# Redesigning a Nanobody Interface, Substitution by Substitution

The target is an antibiotic biosynthesis monooxygenase from Gammaproteobacteria.

Target sequence: MIKVLIERQIAEGLAHYYDCTIRRVIHSVNEAPGCLGGESLKETGNSHRRIILSKWDRLVDWQAWYASDERRRVLTEIGPLLESSERITILEAMH

Starting nanobody, numbered sequentially along the chain shown: QVQLVESGGGPVEAGGSLRLSCAASGRTFLKLNVAWFRQAPGKEREFLSVLSSDGTIVSIADSVKGRFTMSRDPAKITVYLQMNGLKPEDTAVYYCAAFSYRDDGPTNTLILSKDWGQGTQVTVSS

Backbone model:
């Protein structure tokens, strides 16, 4: 089992639109093979920073989603709303 | 590098139509996704729509759905925003931006034409 951390900075004035867009498209990610669920989080003190923490059964399941046309479509929808490139960190438990 | 120029704005009566253009000099533009935004004085920037490089409208804001659409003319290296049924609340400066994600494996690189220029003014009278 792995966790994937995604950090995004949203452009000025577009946070509400980003949040609505994510709510609409989240079902595609949740239906991806090997996706075990996730959270969409706001950074305390930074109203335009969003963090997604998701869990995946195997690294190969995440890699398949990462390379998918559906993910690229999601990126095309949210790309205009972002200030900069997203950061992706792949994590595993220490215990 | 992609330089974009918006044009086609102007005064129009309520219920009327306008077609805005987003033009670039390089054929690289044909491979980019293009988005339209608008901003009225004293308001936050509003996202309107995004057209994928393959010609598919990927997203459109509820406030303009059914009235606005996007298209592309590859021969003129131009993307259009067709605005129908215009209302006074559509009065704003309209901006385009182009972007893509680099498909090189472990990281996404967002490529944006980010120079928010003068835009094109649309003024809808009642």
């Amino acid at each position: 089992m792995i966790k994937v951390l995604i950090e995004r900075q949203i452009a000025e004035g577009l946070a509400h639109y980003y949040d609505c867009t994510i709510r609409r498209v989240i079902h595609s990610v949740n239906e991806a093979p090997g996706c075990l669920g996730g959270e969409s989080l706001k950074e305390t003190g930074n109203s335009h920073r969003r963090i997604i923490l998701s869990k995946w059964d195997r690294l190969v399941d995440w890699q398949a989603w990462y390379a998918s046309d559906e993910r690229r479509r999601v990126l095309t929808e949210i790309g205009p709303l972002l200030e900069s490139s997203e950061r992706i960190t792949i994590l595993e438990a220490m215990h | 590098q992609v330089q974009l120029v918006e044009s086609g704005g102007g005064p129009v009566e309520a219920g009327g139509s306008l077609r805005l253009s987003c033009a670039a000099s390089g054929r690289t533009f044909l491979k980019l996704n293009v988005a339209w935004f608008r901003q009225a004085p004293g308001k936050e920037r509003e996202f309107l729509s995004v057209l994928s490089s393959d010609g598919t409208i990927v997203s459109i804001a509820d406030s303009v759905k059914g009235r606005f659409t996007m298209s592309r003319d590859p021969a003129k290296i131009t993307v259009y925003l067709q605005m129908n049924g215009l209302k006074p609340e559509d009065t704003a400066v309209y901006y385009c931006a182009a972007f893509s994600y680099r498909d090189d494996g472990p990281t996404n690189t967002l490529i944006l034409s980010k120079d928010w220029g003068q835009g094109t003014q649309v003024t809808v009278s009642s």

Every structure and every effect described here came from computer models, and nothing has been tested at the bench.

## Step 1: p.Phe99Leu and p.Gly105Leu

The first step paired two CDR3 substitutions, p.Phe99Leu and p.Gly105Leu. The variant scored far below the starting design, which remained the current lead. In the lead, binder Phe99 lay against target Thr76, Gly79 and Pro80, while the backbone of binder Gly105 hydrogen-bonded to target Tyr66. The model could not place the variant reliably, so its new contacts are unknown. Leucine is nonpolar but lacks phenylalanine's flat aromatic ring, which may have mattered at position 99.

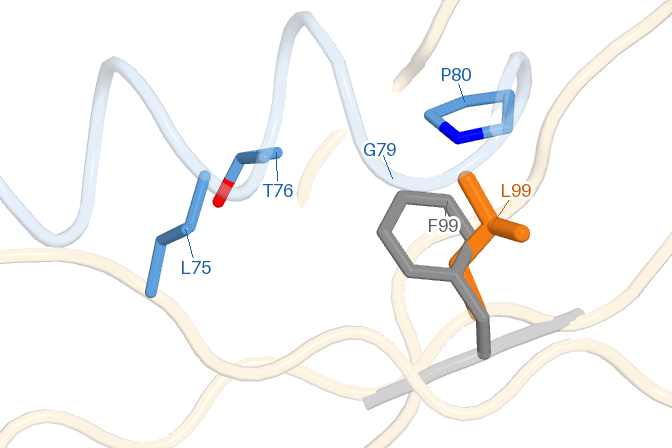
Close-up of p.Phe99Leu, with the old side chain in gray, the new one in orange and target residues Leu75, Thr76, Gly79 and Pro80 in blue. These views use one predicted model apiece and draw its polar contacts as dashes; some don't hold up in repeat predictions, and the text doesn't count them.

## Step 2: p.Tyr101Gln and p.Thr109Pro

Two more CDR3 positions changed together in p.Tyr101Gln and p.Thr109Pro. The calculation neither favored nor disfavored the pair to any real degree, and the current lead stayed in place. Binder Tyr101 had rested on target Leu75 and Gly79; the side chain of Gln101 instead hydrogen-bonded to the backbone of target Arg72. Binder Thr109 had only grazed Ser85, whereas Pro109 settled against Tyr66. The gains and losses plausibly offset each other.

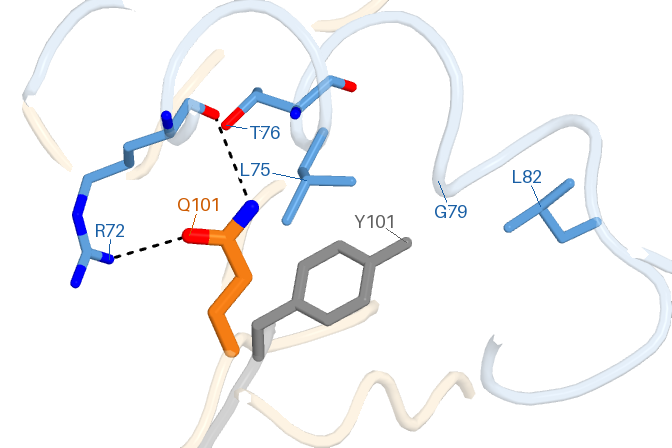
Close-up of p.Tyr101Gln near target residues Arg72, Leu75, Thr76, Gly79 and Leu82.

## Step 3: p.Ser52Lys and p.Tyr101Arg

This step joined p.Ser52Lys in CDR2 to p.Tyr101Arg in CDR3. The double variant was predicted to bind much worse than the current lead and was dropped. Binder Ser52 had made only slight contact with target Thr76, and Tyr101 had covered Leu75 and Gly79. No trustworthy pose emerged for the variant. Both substitutions added positive charge, and the target carries arginines at 72 and 73 nearby, so repulsion is a reasonable inference.

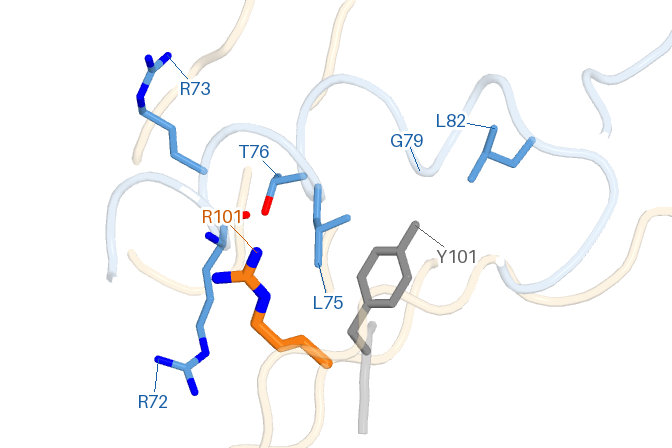
Close-up of p.Tyr101Arg laid onto the earlier pose, with target residues Arg72, Arg73, Leu75, Thr76, Gly79 and Leu82.

## Step 4: p.Phe99Thr and p.Tyr101Leu

Both CDR3 aromatics were replaced here, through p.Phe99Thr and p.Tyr101Leu. By the score, the result was vastly inferior, and the current lead was kept. Binder Phe99 had touched target Thr76, Gly79 and Pro80, with Tyr101 beside it on Leu75 and Gly79. The replacements could not be positioned with confidence. Losing two aromatic rings at once probably weakened the modelled contact, though the pair does not show which loss counted more.

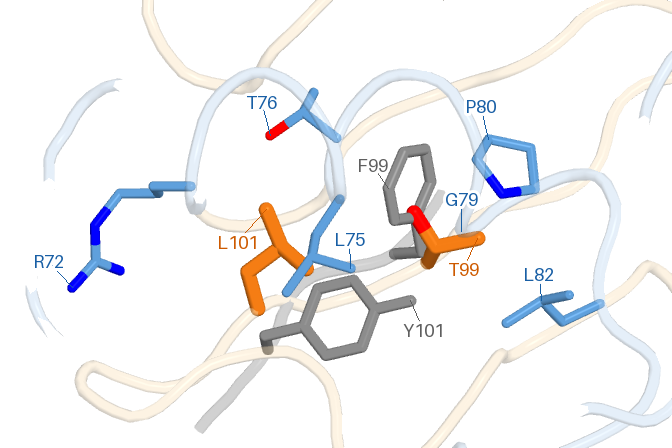
Close-up of p.Phe99Thr and p.Tyr101Leu near target residues Arg72, Leu75, Thr76, Gly79, Pro80 and Leu82.

## Step 5: p.Val58Ala and p.Leu110Tyr

A CDR2 substitution, p.Val58Ala, was combined with p.Leu110Tyr in CDR3. The pair was predicted to stabilize the complex and became the current lead. Binder Val58 had contacted target Thr76 and Glu77; the smaller Ala58 kept only Thr76. Leu110 had offered a backbone hydrogen bond to Ser85, while Tyr110 lay against Leu75 and Glu86. The backbone of binder Leu112 now bonded to Ser85, and the Lys114 side chain reached the backbone of Pro80. The larger surface of tyrosine may have helped, but the two substitutions were never separated.

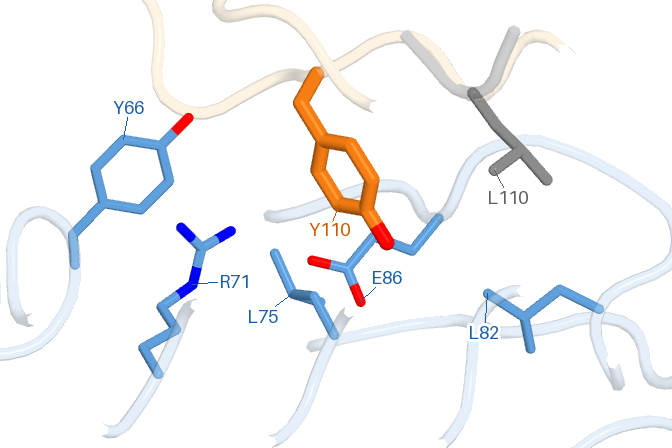
Close-up of p.Leu110Tyr, with the old binder laid onto the new pose and target residues Tyr66, Arg71, Leu75, Leu82 and Glu86.

## Step 6: p.Tyr101Ser and p.Tyr110Phe

Two CDR3 tyrosines changed in p.Tyr101Ser and p.Tyr110Phe. The variant scored below the current lead and was not carried forward. In the lead, the side chain of binder Tyr101 hydrogen-bonded to the backbone of target Leu75 and Gly79 as well as covering both. Ser101 touched Leu75 and Thr76 and hydrogen-bonded to Thr76. Phe110 held no lasting contact, where Tyr110 had met Leu75 and Glu86. Serine's small size likely left less surface in contact.

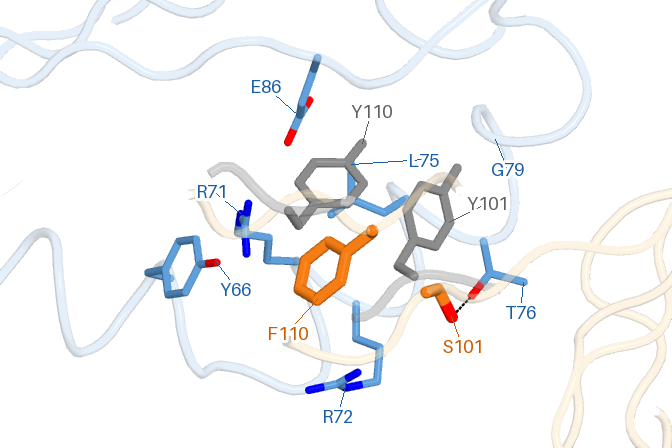
Close-up of p.Tyr101Ser and p.Tyr110Phe near target residues Tyr66, Arg71, Arg72, Leu75, Thr76, Gly79 and Glu86.

## Step 7: p.Ala58Glu and p.Tyr101Trp

This step set p.Ala58Glu in CDR2 alongside p.Tyr101Trp in CDR3. The combination was disfavored by the calculation, leaving the current lead unchanged. Glu58 met target Thr76, just as Ala58 had. Trp101 lay on Arg72, Leu75 and Thr76, but the tyrosine's hydrogen bonds to the backbone of Leu75 and Gly79 were gone. Binder Asp103 meanwhile gained a salt bridge to Arg71. With contacts both won and lost, the interface gives no clear reason for the result.

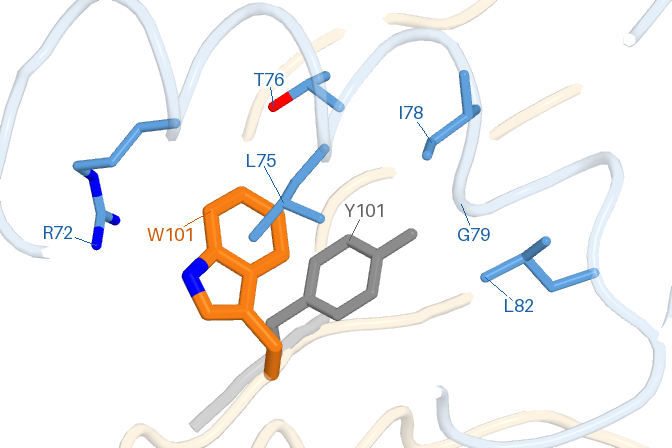
Close-up of p.Tyr101Trp near target residues Arg72, Leu75, Thr76, Ile78, Gly79 and Leu82.

## Step 8: p.Thr107Val and p.Asn108Phe

Neighboring CDR3 residues were altered by p.Thr107Val and p.Asn108Phe. The model predicted worse binding, and the current lead held. Binder Thr107 had made no stable contact, and Val107 only skimmed target Tyr66. Asn108 had lightly touched Tyr66 and Ile88; with Phe108, the backbone there hydrogen-bonded to Tyr66. Elsewhere, the Leu112 backbone lost its bond to Ser85. One backbone bond replaced another, so these contacts alone do not account for the drop.

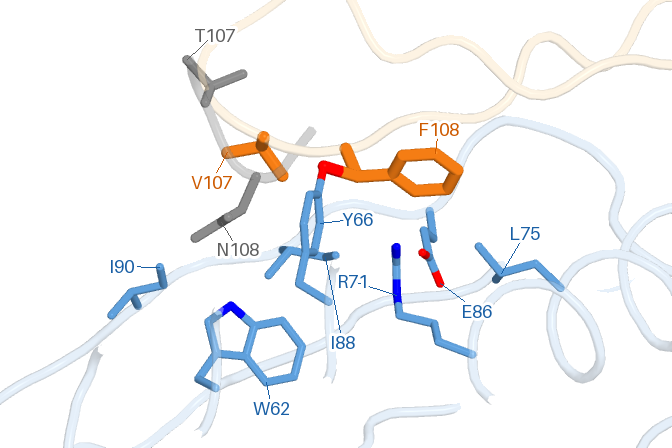
Close-up of p.Thr107Val and p.Asn108Phe near target residues Trp62, Tyr66, Arg71, Leu75, Glu86, Ile88 and Ile90.

## Step 9: p.Tyr101Pro and p.Asn108Leu

CDR3 next received p.Tyr101Pro and p.Asn108Leu. Together they were predicted to destabilize the complex strongly, so the current lead did not change. The modelled binder shifted on the target. Pro101 retained a backbone hydrogen bond to target Arg72 but none of tyrosine's contacts with Leu75 and Gly79, and the backbone of Leu108 bonded to Ser85. Binder Tyr110 also came away from Leu75 and Glu86. Proline has neither an aromatic ring nor a hydroxyl, a likely handicap at position 101.

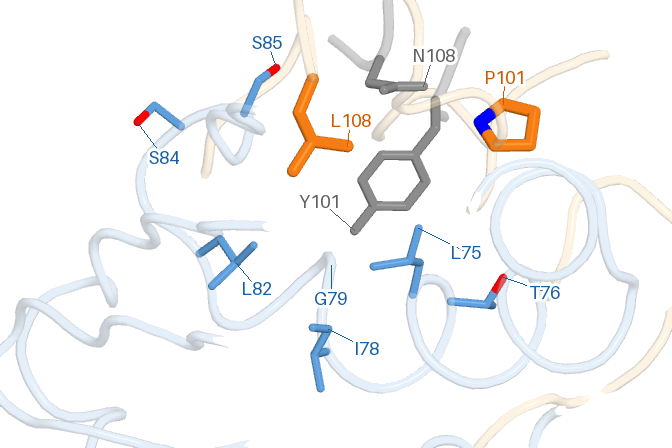
Close-up of p.Tyr101Pro and p.Asn108Leu near target residues Leu75, Thr76, Ile78, Gly79, Leu82, Ser84 and Ser85.

## Step 10: p.Ala35Phe and p.Asp103Met

Here p.Ala35Phe in CDR1 accompanied p.Asp103Met in CDR3. The score fell far below that of the current lead, which was retained. Binder Ala35 had sat against target Pro80, and Asp103 had hydrogen-bonded to Tyr66. The variant's placement was too uncertain to show what replaced these contacts. Phenylalanine is much bulkier than alanine, and methionine lacks aspartate's charge; either difference could have contributed.

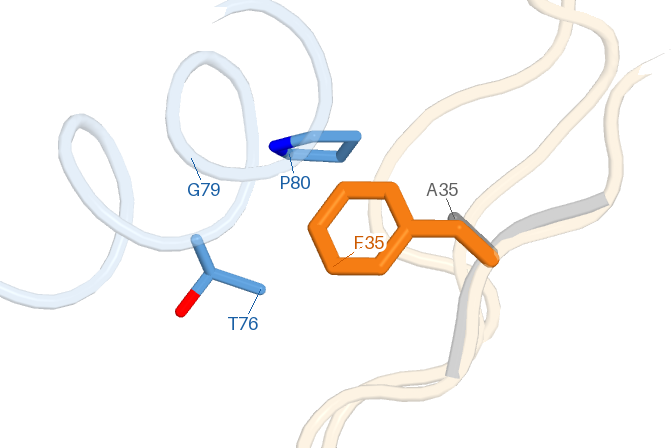
Close-up of p.Ala35Phe laid onto the earlier pose, with target residues Thr76, Gly79 and Pro80.

## Step 11: p.Tyr101Gln and p.Asp103Asn

Another CDR3 pair consisted of p.Tyr101Gln and p.Asp103Asn. It was inferior to the current lead by a wide margin and was set aside. Gln101 was well engaged: it touched target Leu75 and hydrogen-bonded to Thr76 and to the backbone of Leu75 and Thr76. Asn103, however, made only faint contacts around Tyr66, Ala67, Ser68 and Arg72, in place of aspartate's hydrogen bond to Tyr66. The pose moved, and binder Tyr110 lost Leu75 and Glu86. Asparagine's missing negative charge may have played a part near the target's arginines.

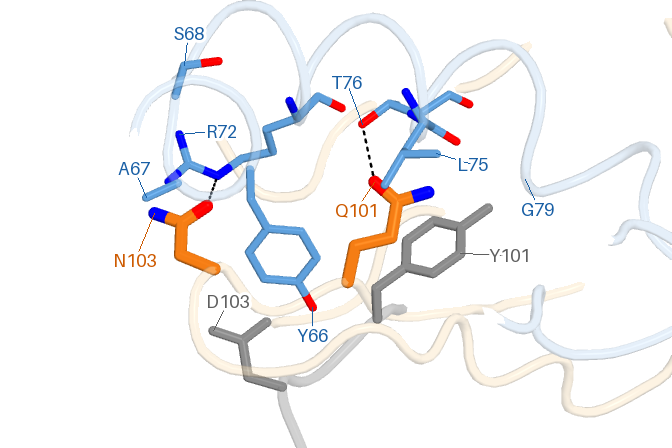
Close-up of p.Tyr101Gln and p.Asp103Asn near target residues Tyr66, Ala67, Ser68, Arg72, Leu75, Thr76 and Gly79.

## Step 12: p.Val50Glu and p.Asn108Asp

The substitutions p.Val50Glu, in CDR2, and p.Asn108Asp, in CDR3, were modelled together. The calculation strongly disfavored them, and the current lead remained. Binder Val50 had lain against target Pro80, while Asn108 had brushed Tyr66 and Ile88. No dependable pose was found for the variant. Each substitution introduced a negative charge, and putting one beside nonpolar Pro80 was probably unfavorable.

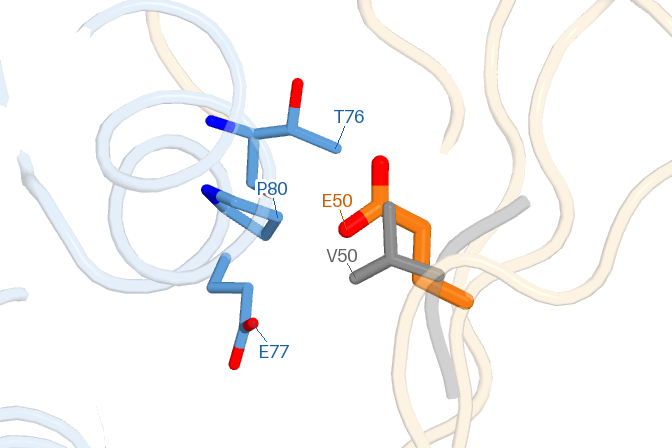
Close-up of p.Val50Glu near target residues Thr76, Glu77 and Pro80.

## Step 13: p.Phe99Tyr and p.Tyr110Asn

This step brought p.Phe99Tyr and p.Tyr110Asn into CDR3. The variant scored far above its predecessor and became the current lead. Tyr99 preserved the phenylalanine's contacts with target Thr76, Gly79 and Pro80 and added a side-chain hydrogen bond to the backbone of Thr76. Asn110 gave up Glu86 but stayed on Leu75 and hydrogen-bonded to Tyr66 and Arg71. Added polar groups at both positions plausibly contributed, though their separate shares are unknown.

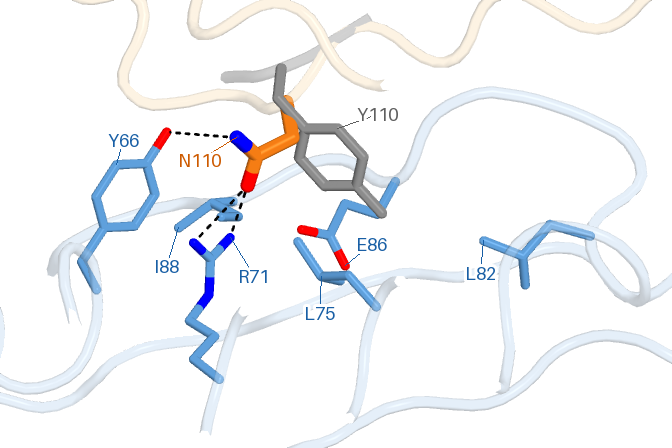
Close-up of p.Tyr110Asn near target residues Tyr66, Arg71, Leu75, Leu82, Glu86 and Ile88.

## Step 14: p.Asn108Met and p.Asn110Lys

Two CDR3 asparagines were exchanged through p.Asn108Met and p.Asn110Lys. Predicted binding was much worse, and the current lead was preserved. Met108 made slight contact with target Tyr66 and Glu86, little different from the light touches of Asn108. Lys110 merely grazed Ser85, having lost asparagine's hydrogen bonds to Tyr66 and Arg71 and its contact with Leu75. A positive lysine was probably a poor partner for the arginine that Asn110 had engaged.

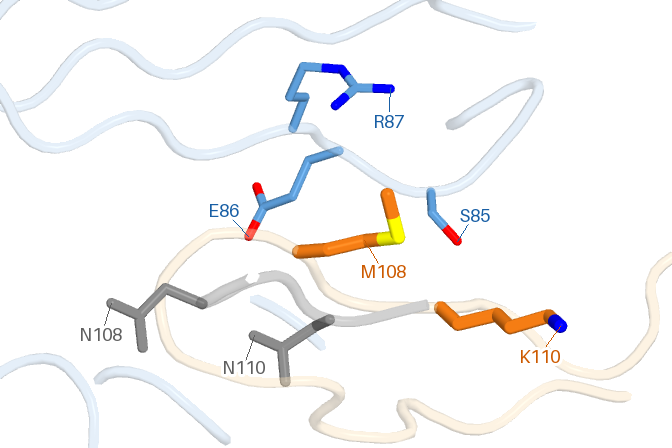
Close-up of p.Asn108Met and p.Asn110Lys, with the old binder laid onto the new pose and target residues Ser85, Glu86 and Arg87.

## Step 15: p.Tyr101Pro and p.Asn108Tyr

In this step p.Tyr101Pro was joined by p.Asn108Tyr, again within CDR3. The pair was predicted to destabilize the complex severely and was rejected in favor of the current lead. The pose shifted once more. Pro101 only skimmed target Arg72, and Tyr108 had no stable partner. Binder Asn110 also lost its hydrogen bonds to Tyr66 and Arg71. As before, proline could not supply the aromatic surface and hydroxyl of Tyr101, a plausible part of the cause.

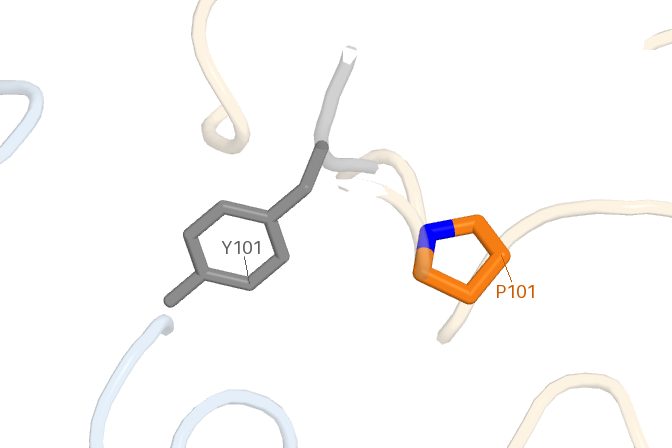
Close-up of p.Tyr101Pro, with the old binder laid onto the new pose and no target residue close enough to be drawn.

## Step 16: p.Ala35Arg and p.Tyr101Gly

CDR1 and CDR3 changed together in p.Ala35Arg and p.Tyr101Gly. The result was far inferior by the score, and the current lead stood. Binder Ala35 had rested on target Pro80; Tyr101 had covered Leu75 and hydrogen-bonded to the backbone of Leu75 and Gly79. The variant had no reliable placement. Arginine brings bulk and charge to a small, nonpolar contact, while glycine has no side chain to replace tyrosine's, so both may have been costly.

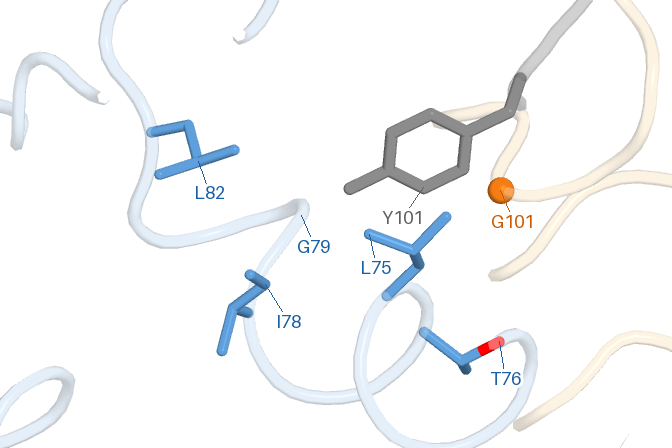
Close-up of p.Tyr101Gly laid onto the earlier pose, with target residues Leu75, Thr76, Ile78, Gly79 and Leu82.

## Step 17: p.Asn33Tyr and p.Asp103Lys

The next variant carried p.Asn33Tyr in CDR1 and p.Asp103Lys in CDR3. It scored far below the current lead and was discarded. Binder Asn33 had touched target Thr76 only lightly, whereas Asp103 had hydrogen-bonded to Tyr66. The model gave no firm position for either replacement. Lysine reverses aspartate's charge in a region containing target Arg72, a likely source of repulsion.

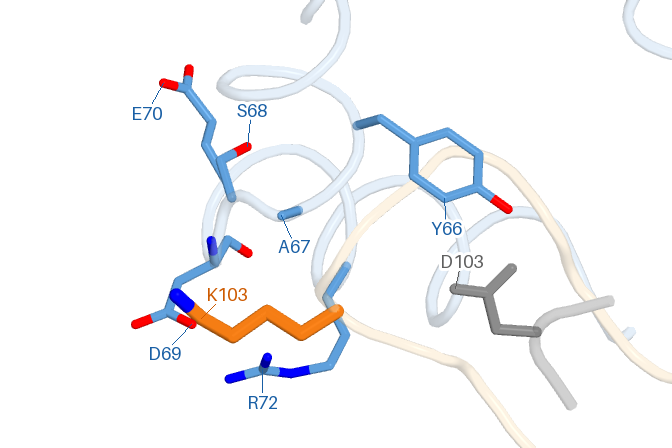
Close-up of p.Asp103Lys laid onto the earlier pose, with target residues Tyr66, Ala67, Ser68, Asp69, Glu70 and Arg72.

## Step 18: p.Val50Thr and p.Tyr101Trp

This step coupled p.Val50Thr in CDR2 with p.Tyr101Trp in CDR3. The calculation favored the pair, which became the current lead. Thr50 made only light contact with target Thr76, Glu77 and Pro80. Trp101 hydrogen-bonded to the backbone of Leu75 and spread over Leu75, Gly79, Leu82 and Glu86. In CDR2, binder Asp54 formed a salt bridge with Arg72, and Ile57 met Arg72 and Arg73. These gains came despite the loss of Asn110's hydrogen bonds to Tyr66 and Arg71. Tryptophan's larger aromatic surface may have helped in this setting.

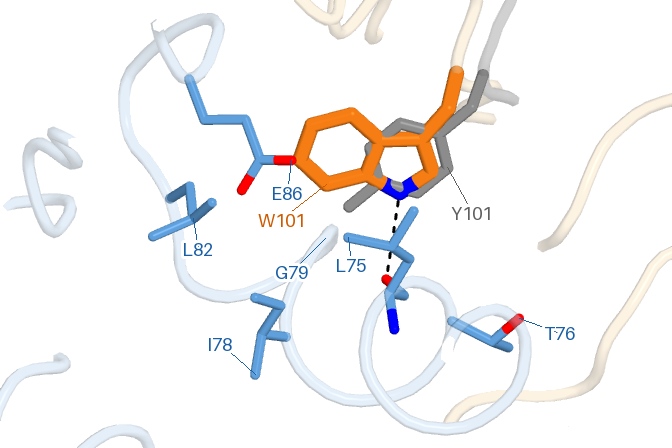
Close-up of p.Tyr101Trp near target residues Leu75, Thr76, Ile78, Gly79, Leu82 and Glu86.

## Step 19: p.Leu112Ala and p.Lys114Arg

Late CDR3 was altered by p.Leu112Ala and p.Lys114Arg. The variant was predicted to bind far worse, and the current lead was left as it was. Binder Leu112 had covered target Gly79, Leu82 and Ser84, with its backbone bonded to Ser85; the Lys114 side chain had hydrogen-bonded to the backbone of Gly79, Pro80 and Leu82. Neither replacement kept a lasting contact. Backbone pairings of binder Asn108 with Ile88 and Asn110 with Glu86 also vanished. Alanine's smaller nonpolar surface probably hurt, but arginine keeps lysine's positive charge, so charge does not explain a loss there.

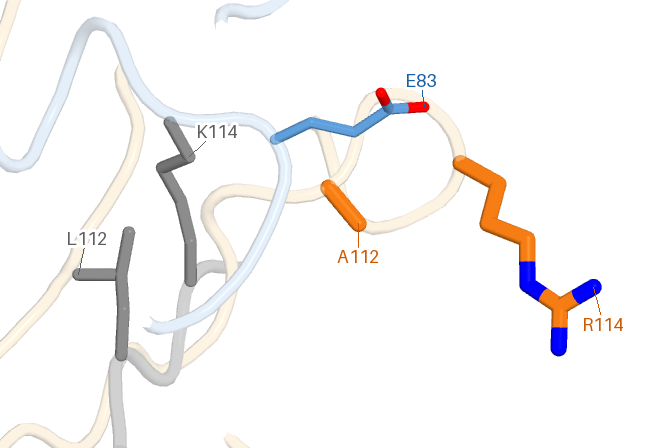
Close-up of p.Leu112Ala and p.Lys114Arg, with the old binder laid onto the new pose and target residue Glu83.

## The final design

The lead from step 18 was the best design overall, and it scored far above the start. It carried p.Val50Thr, p.Val58Ala, p.Phe99Tyr, p.Tyr101Trp and p.Leu110Asn.

Final nanobody: QVQLVESGGGPVEAGGSLRLSCAASGRTFLKLNVAWFRQAPGKEREFLSTLSSDGTIASIADSVKGRFTMSRDPAKITVYLQMNGLKPEDTAVYYCAAYSWRDDGPTNTNILSKDWGQGTQVTVSS

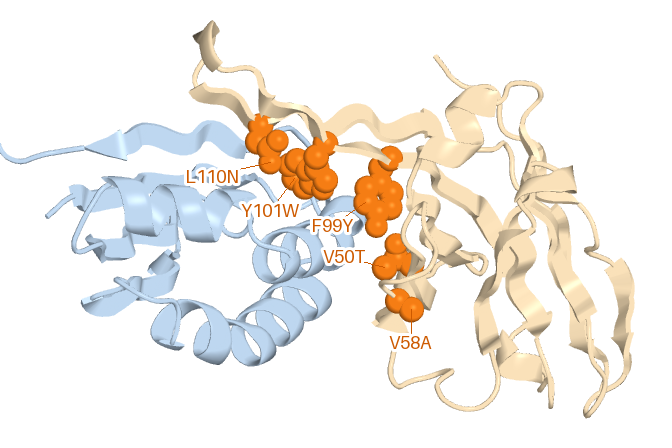
The whole final complex, with the target in pale blue, the binder in pale orange and the side chains that differ from the start as orange spheres.

## What this target wants from a binder

The predictions favored a CDR3-centered interface over target residues 75 to 82, with support from the neighboring strand residues 86 to 88. Position 99 called for an aromatic side chain: leucine and threonine appeared only in failed pairs, while tyrosine combined ring contact with a hydrogen bond. Position 101 also favored a broad aromatic that could hydrogen-bond to the target's backbone. Tryptophan depended on its context, losing in one pair and winning in another. Glutamine was tolerated once, whereas proline, glycine, arginine, leucine and serine came only with losses.

At position 103, the predictions favored keeping aspartate near target Tyr66 and the arginines; methionine, asparagine and lysine all accompanied large drops. Asparagine looked best at both 108 and 110. At 110 tyrosine had also served well earlier, but lysine arrived with a steep loss. Leu112 and Lys114 were worth keeping as a unit, since only their joint replacement was modelled.

Around target Pro80, small, nonpolar Ala35 was preferable to phenylalanine or arginine. In CDR2, threonine at 50 and alanine at 58 belonged to improved pairs, while glutamate at either position belonged to a losing one. Asp54 and Ile57 offered useful contacts with the target's arginines in the final model.

The main things to avoid were added positive charge facing Arg71 to Arg73, negative charge beside Pro80, and the loss of aromatic surface at 99 and 101. Because every step changed two residues, these lessons are inferences about combinations, and single substitutions would be needed to separate their effects.